# Side-chain swaps in a minibinder against a Roseiarcus fermentans helix-turn-helix protein

Target, a helix-turn-helix protein from Roseiarcus fermentans (possibly a single domain of it): MAVLEPLLTEDDAARVLNVSKGTLRNWRSQGKGPPVSRIGSAVRYDPGQLREYVSVRTRFAIGREKIA

Starting binder, 93 residues: SEVKRKELIDEALKEILKEIKEVAKGSDSLKKIYTINAKDFLSDLGLLTKEDEKLFDEIAADSEKFPELYDLVEKIRARHRKALAEAKKAESQ

Folding the sequences together gives this model.
């Protein structure tokens, strides 16, 4: 029995990632950025998927530094 | 040196191959995120042909194809190891 984590609003996701909402919207329109869920017309972000996104981006940033 | 840089790239490819096995156990979301970012990383290093990029895109679009990522990166590593061997030969001459 697992309690679902609340989904994040665009405002919350922007705050967590330290980017503007405009940046998130631009990423979505470009087909990039963290995974997004739509609940009806609402744009939502899953905290687990957001953590996965950050983790993978960090891994490759480190890889770039090692080679650069 | 070019040889040292190519050695670092080979190590990165080896690490990616190990990581793919672990990511395969994860969610569809993680598989897609990983595939896209691995593509961008390898593309930035100049390691991908147009055919490689197309395969990355196909794999990213369909998590059922994630097992194909290992074979794709292994092919890329084989190509890189040939370039590394040639660089080592040239340096020793």
């Amino acid at each position: 029995m697992a309690v679902l984590e609340p989904l994040l609003t665009e405002d919350d996701a922007a705050r967590v990632l330290n980017v503007s909402k405009g940046t998130l919207r631009n990423w979505r329109s470009q087909g990039k950025g963290p995974p997004v869920s739509r609940i009806g017309s609402a744009v939502r972000y899953d905290p687990g998927q957001l953590r996965e996104y950050v983790s993978v981006r960090t891994r490759f940033a480190i890889g770039r530094e090692k080679i650069a | 040196s070019e040889v040292k840089r190519k050695e670092l790239i080979d190590e990165a490819l080896k690490e990616i191959l190990k990581e793919i096995k672990e990511v395969a156990k994860g969610s569809d979301s993680l598989k897609k995120i990983y595939t896209i970012n691995a593509k961008d990383f390898l593309s930035d290093l100049g390691l991908l042909t147009k055919e490689d990029e197309k395969l990355f895109d196909e794999i990213a679009a369909d998590s059922e194809k994630f097992p194909e990522l290992y074979d794709l990166v292994e092919k890329i590593r084989a190509r890189h190891r040939k370039a590394l061997a040639e660089a080592k030969k040239a340096e020793s001459q």

The site comprised a helical stretch of the target, from Q49 to I67, and a neighbouring loop, from G31 to P35. Helix 2 of the starting binder lay along it, presenting I33, Y34, N37, A38, F41 and L45. Helix 1 added I9 against the target's I67, I16 against its F60, and salt bridges from E15 and E19 to its R59.

All structures and binding outcomes described here were computed predictions, not measurements. Each mutant was compared with its parent, the best design up to that point. Swaps always refer to the binder.

## The target's loop and R59

K32Y ranked about level with the parent and was not kept. The binder's lysine had no steady partner, whereas the tyrosine rested on the target's P35, and binder I36 reached the target's own K32. Meanwhile, binder L30 left the target's E52 and binder N37 lost its hydrogen bond to the target's R57, so gains and losses may have cancelled.

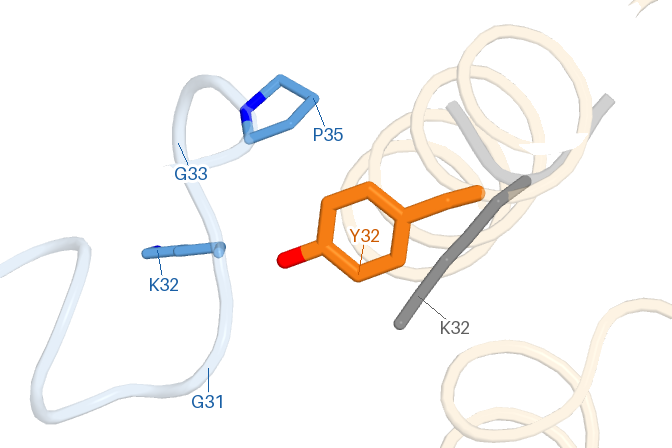
K32Y beside target G31, K32, G33 and P35, with the old side chain in gray, the new one in orange and target residues in blue. These views use one predicted model apiece and draw its polar contacts as dashes; the discussion ignores those that don't recur across predictions.

E15D made no appreciable difference to predicted binding and was set aside. The glutamate had formed a salt bridge with the target's R59, which the shorter aspartate only grazed, and binder F41 slipped off the target's I67. The salt bridge seemed dispensable, perhaps because binder E19 also paired with R59.

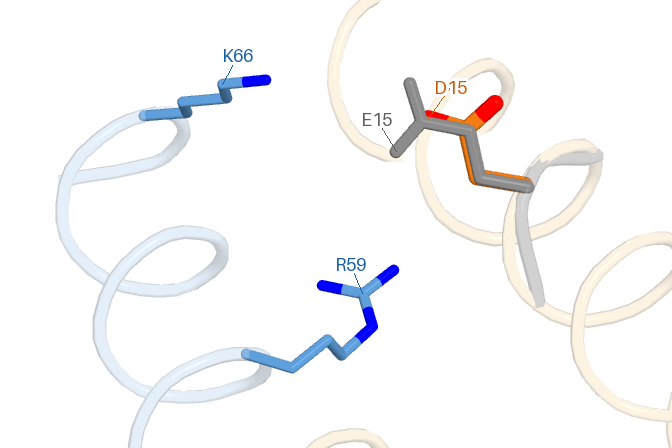
E15D with target R59 and K66.

## The surface around the target's F60

F41R scored far below the parent. The phenylalanine had lain across the target's F60, G63, R64 and I67, where the side-chain-free glycine leaves room for a ring. With arginine, the binder could not be placed reliably. A positive charge probably suited neither this largely nonpolar patch nor the adjacent R64.

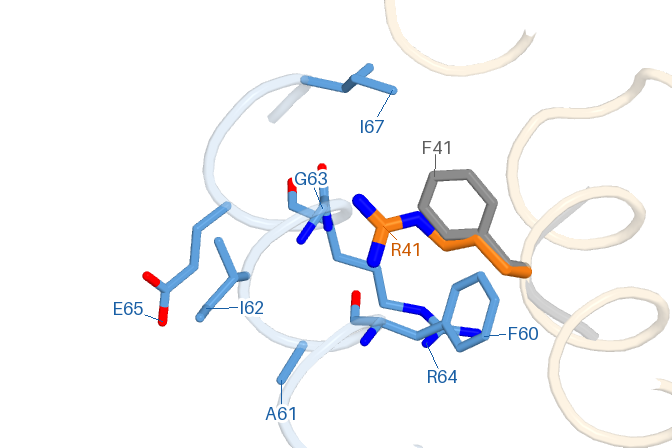
F41R, laid onto the parent's pose, with target F60 through E65 and I67.

F41V was predicted to diminish binding sharply. Valine is nonpolar, yet no dependable complex emerged. It is short and branches at the β-carbon, which suits a helix poorly, and it probably could not cover the patch as the ring had.

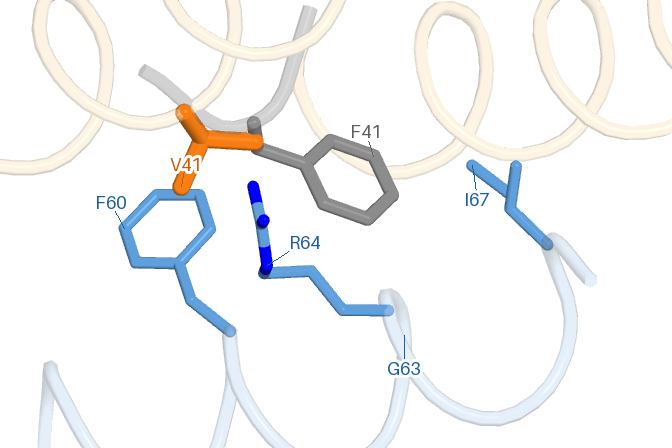
F41V with target F60, G63, R64 and I67.

F41M ranked worse than the parent, which therefore kept its phenylalanine. Methionine still met the target's F60, G63 and R64 but no longer reached I67. Its flexible chain may have filled the space less snugly than the ring.

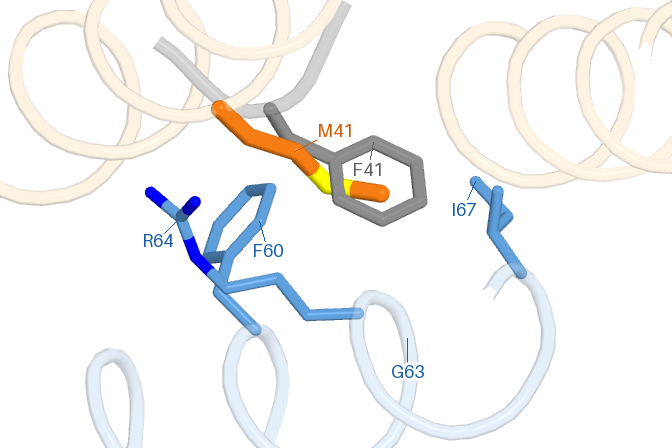
F41M with target F60, G63, R64 and I67.

N37F was predicted to boost binding and became the new parent. The asparagine had touched the target's V56 and F60 and hydrogen-bonded to its R57. Phenylalanine gave up that bond but lay against the same residues and extended to Y53. This aromatic and aliphatic neighbourhood plausibly accommodated a nonpolar residue more readily than a polar amide.

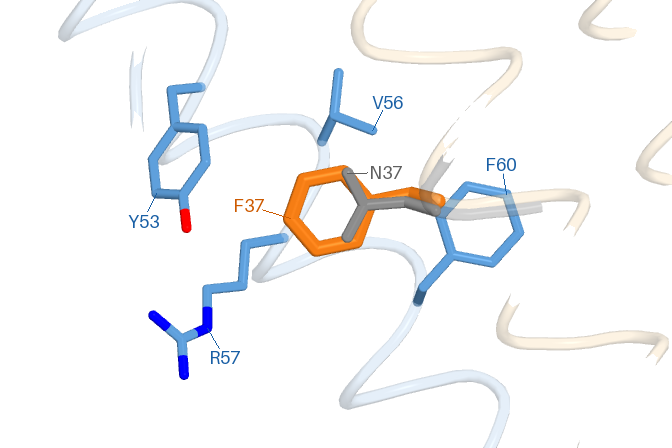
N37F with target Y53, V56, R57 and F60.

## The loop and the length of helix 2

K32Y, now in the N37F background, scored above the parent and was carried forward. Where the lysine had no lasting contact, the tyrosine leaned on the target's K32 and P35 and hydrogen-bonded to the backbone of its G33. Binder D44 also settled against the target's R64. Tyrosine offers both a ring to lay on proline and a hydroxyl for exposed backbone, and this fuller grip on the loop may explain why a previously neutral swap now helped.

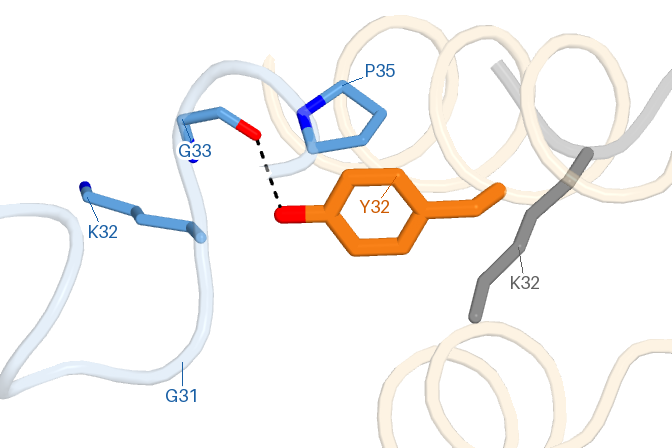
K32Y in the N37F background, with target G31, K32, G33 and P35.

F41D was expected to hurt binding severely. The ring's contacts with the target's F60, G63, R64 and I67 gave way to an uncertain placement of the binder. Although R64 offered an opposite charge, a small carboxylate was presumably a poor substitute for nonpolar bulk.

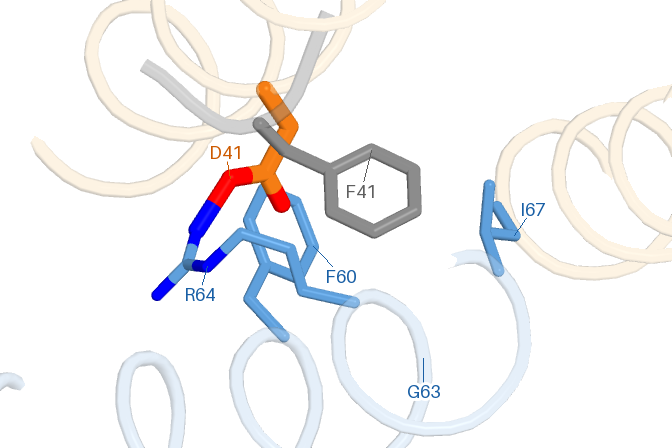
F41D with target F60, G63, R64 and I67.

## Helix 1 and the middle of helix 2

K6L scored much the same as the parent and was not adopted. Neither lysine nor leucine at this helix 1 position engaged the target steadily. Binder I36 gained a contact with the target's K32, without evident benefit.

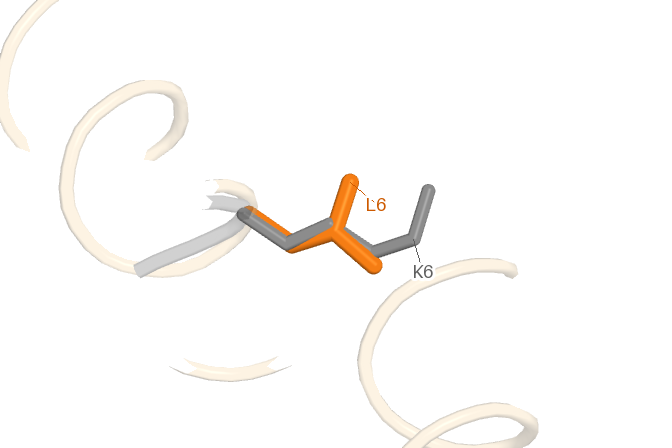
K6L, with no target residue close enough to be drawn.

F37P ranked far worse than the parent. Proline stayed against the target's V56, R57 and F60 but lost Y53. Binder S27 and S29 lost hydrogen bonds to the target's E52, and binder D44 eased away from its R64. New contacts, from binder I33 to target Q49 and a salt bridge from binder D40 to target R57, did not compensate. Proline cannot donate a backbone hydrogen bond, so it probably distorted helix 2.

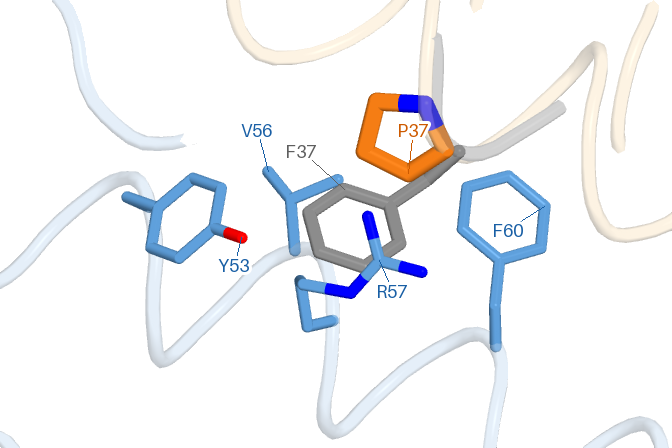
F37P with target Y53, V56, R57 and F60.

## Near the target's E52 and F60

L30S was expected to help binding and became the next parent. Leucine had simply rested against the target's E52, whereas serine hydrogen-bonded to it, and a hydroxyl is a more natural partner for a carboxylate. The hydrogen bonds from binder S27 and S29 to E52 disappeared, as did the close packing of binder D44 on target R64. At the loop, binder Y32 gained a hydrogen bond to the backbone of the target's K32, and binder I36 came against that residue. The benefit may have reflected this resettling as well as the serine's own bond.

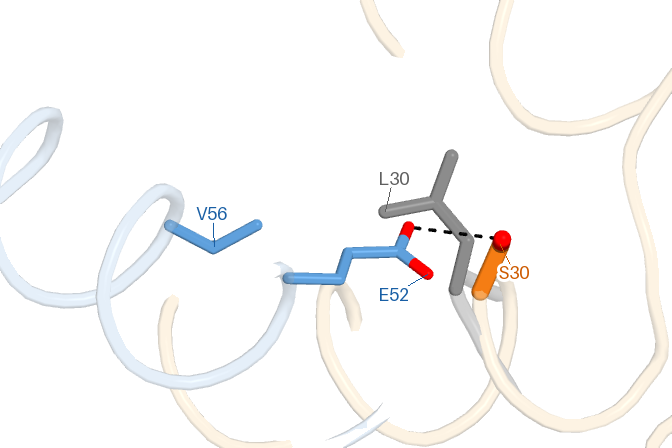
L30S with target E52 and V56.

Y34V scored far below the parent. The tyrosine had lain against the target's F60, while valine found no steady partner. Binder Y32 also lost its packing on the target's K32 and its hydrogen bond to the G33 backbone. The large ring at position 34 therefore seemed both to cover F60 and to help seat the helix against the loop.

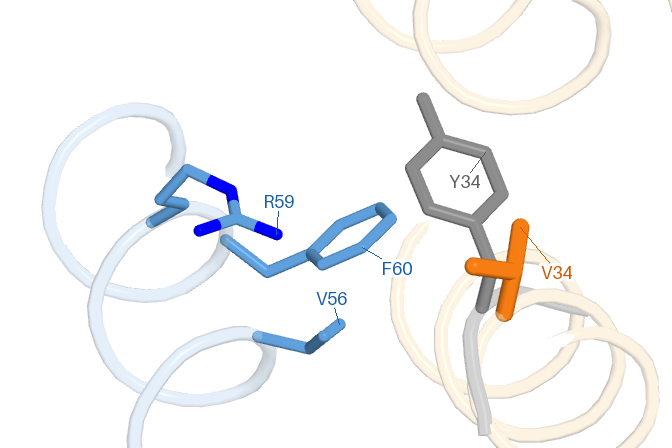
Y34V with target V56, R59 and F60.

## Around the target's R57 and R64

F41L ranked alongside the parent and did not replace it. Leucine kept the contacts with the target's F60 and R64 but not those with G63 and I67, and the backbone of binder D40 gained a hydrogen bond to R64. Leucine is bulky and favors helices, which may explain its tolerance. The contacts alone did not show why it fared better than methionine, which had been tested in an earlier parent.

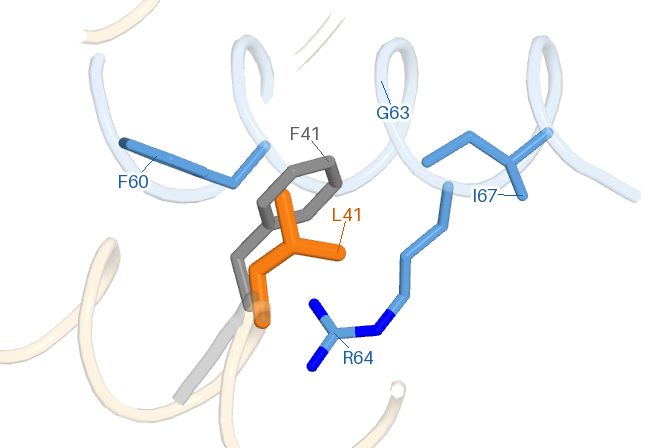
F41L with target F60, G63, R64 and I67.

F41E was predicted to diminish binding greatly. No trustworthy arrangement of the complex remained once the ring on the target's F60, G63, R64 and I67 was replaced. Glutamate's extra length over aspartate brought no rescue, reinforcing the inference that this patch rejected charge of either sign.

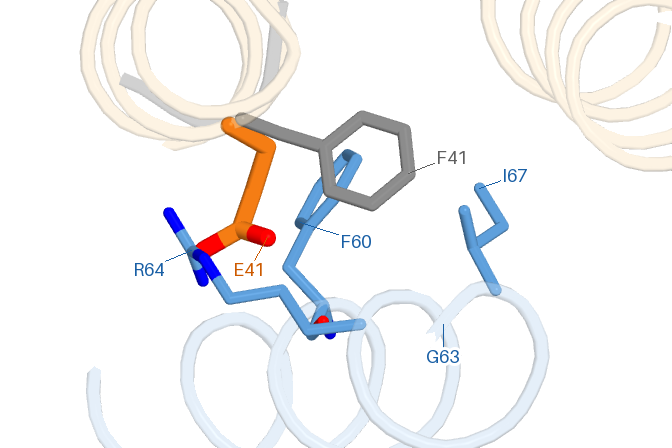
F41E, laid onto the parent's pose, with target F60, G63, R64 and I67.

D40Y scored below the parent. The aspartate had only brushed the target's R64, while the tyrosine lay against its K32. Binder I36 lost its own contact with that lysine, and binder D44 lost its salt bridge to R64. The ring appeared to displace an existing contact, and the swap also removed a negative charge from a basic neighbourhood.

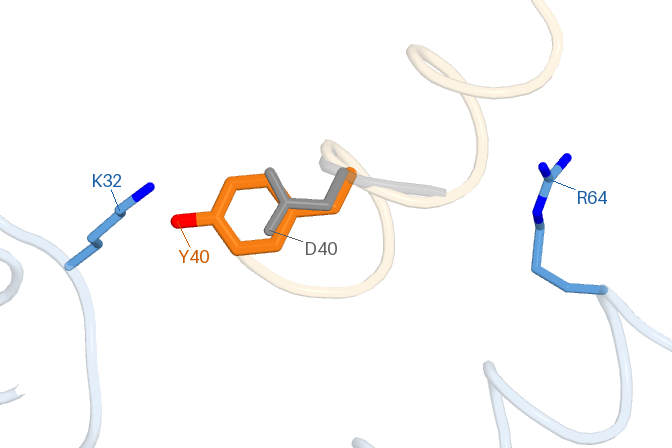
D40Y with target K32 and R64.

F41I ranked far worse than the parent. In place of the ring's fit on the target's F60, G63, R64 and I67, the prediction gave no well-defined binding mode. Isoleucine matches leucine in size but shares valine's β-branch, suggesting that shape or helix preference mattered in addition to hydrophobicity.

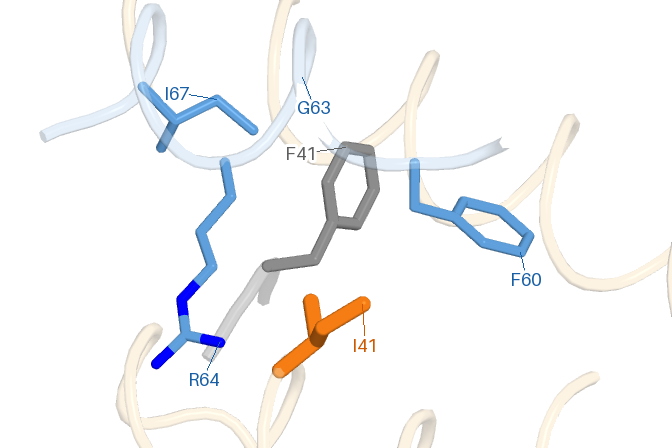
F41I with target F60, G63, R64 and I67.

F37G left predicted binding essentially unchanged and was not retained. The ring had covered the target's Y53, V56, R57 and F60, whereas glycine made only marginal contact with R57 and F60, and binder F41 lost the target's I67. Binder D40 gained a salt bridge to target R57 and binder D44 settled on R64, which may have compensated. Proline had gained the same salt bridge, so its failure more likely arose from backbone strain than from loss of the ring. The contacts did not fully explain glycine's tolerance.

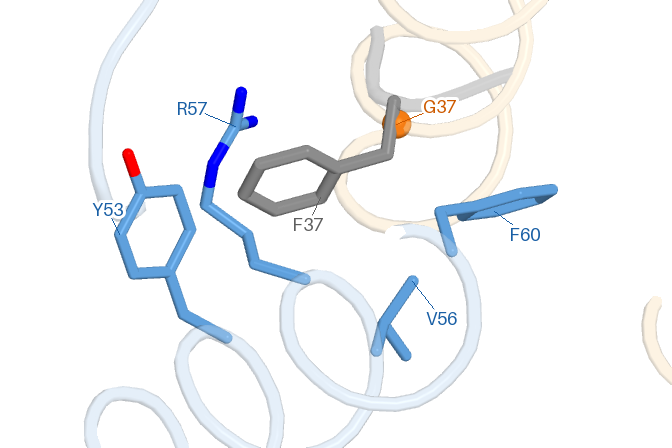
F37G with target Y53, V56, R57 and F60.

## The complete interface

The best design, L30S+K32Y+N37F, ranked far better than the starting binder and had a confidently predicted interface.

Final binder: SEVKRKELIDEALKEILKEIKEVAKGSDSSKYIYTIFAKDFLSDLGLLTKEDEKLFDEIAADSEKFPELYDLVEKIRARHRKALAEAKKAESQ

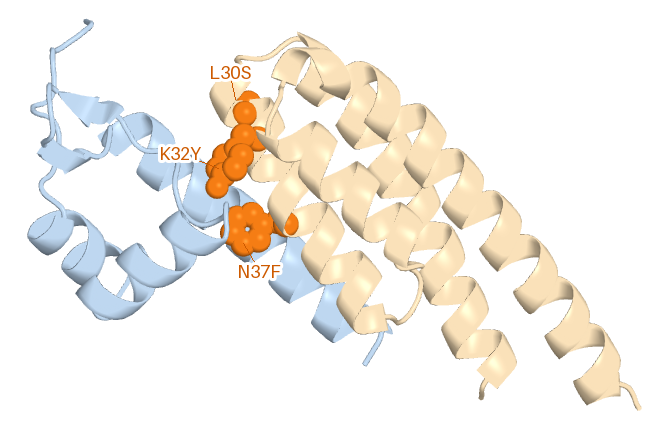
The whole final complex, with the target in pale blue, the binder in pale orange and side chains that differ from the start as orange spheres.

The predictions favored a nonpolar helical face centred on the target's F60, which was surrounded by binder I16, Y34, F37, A38 and F41. Position 41 called for phenylalanine or leucine: methionine ranked worse, and charged or β-branched residues far worse. Position 34 strongly favored tyrosine over valine. At position 37, phenylalanine outranked asparagine, although glycine was tolerated in the final background.

Toward the target's loop, the predictions favored a small hydroxyl at binder position 30 to meet target E52 and, with F37 present, tyrosine at position 32 to engage target P35 and the loop backbone. Binder salt bridges from E19 to target R59 and from D44 to target R64 flanked the core, while the swaps at positions 6 and 15 mattered little. The changes to avoid were proline at 37, tyrosine at 40, valine at 34, and any charge or β-branch at 41.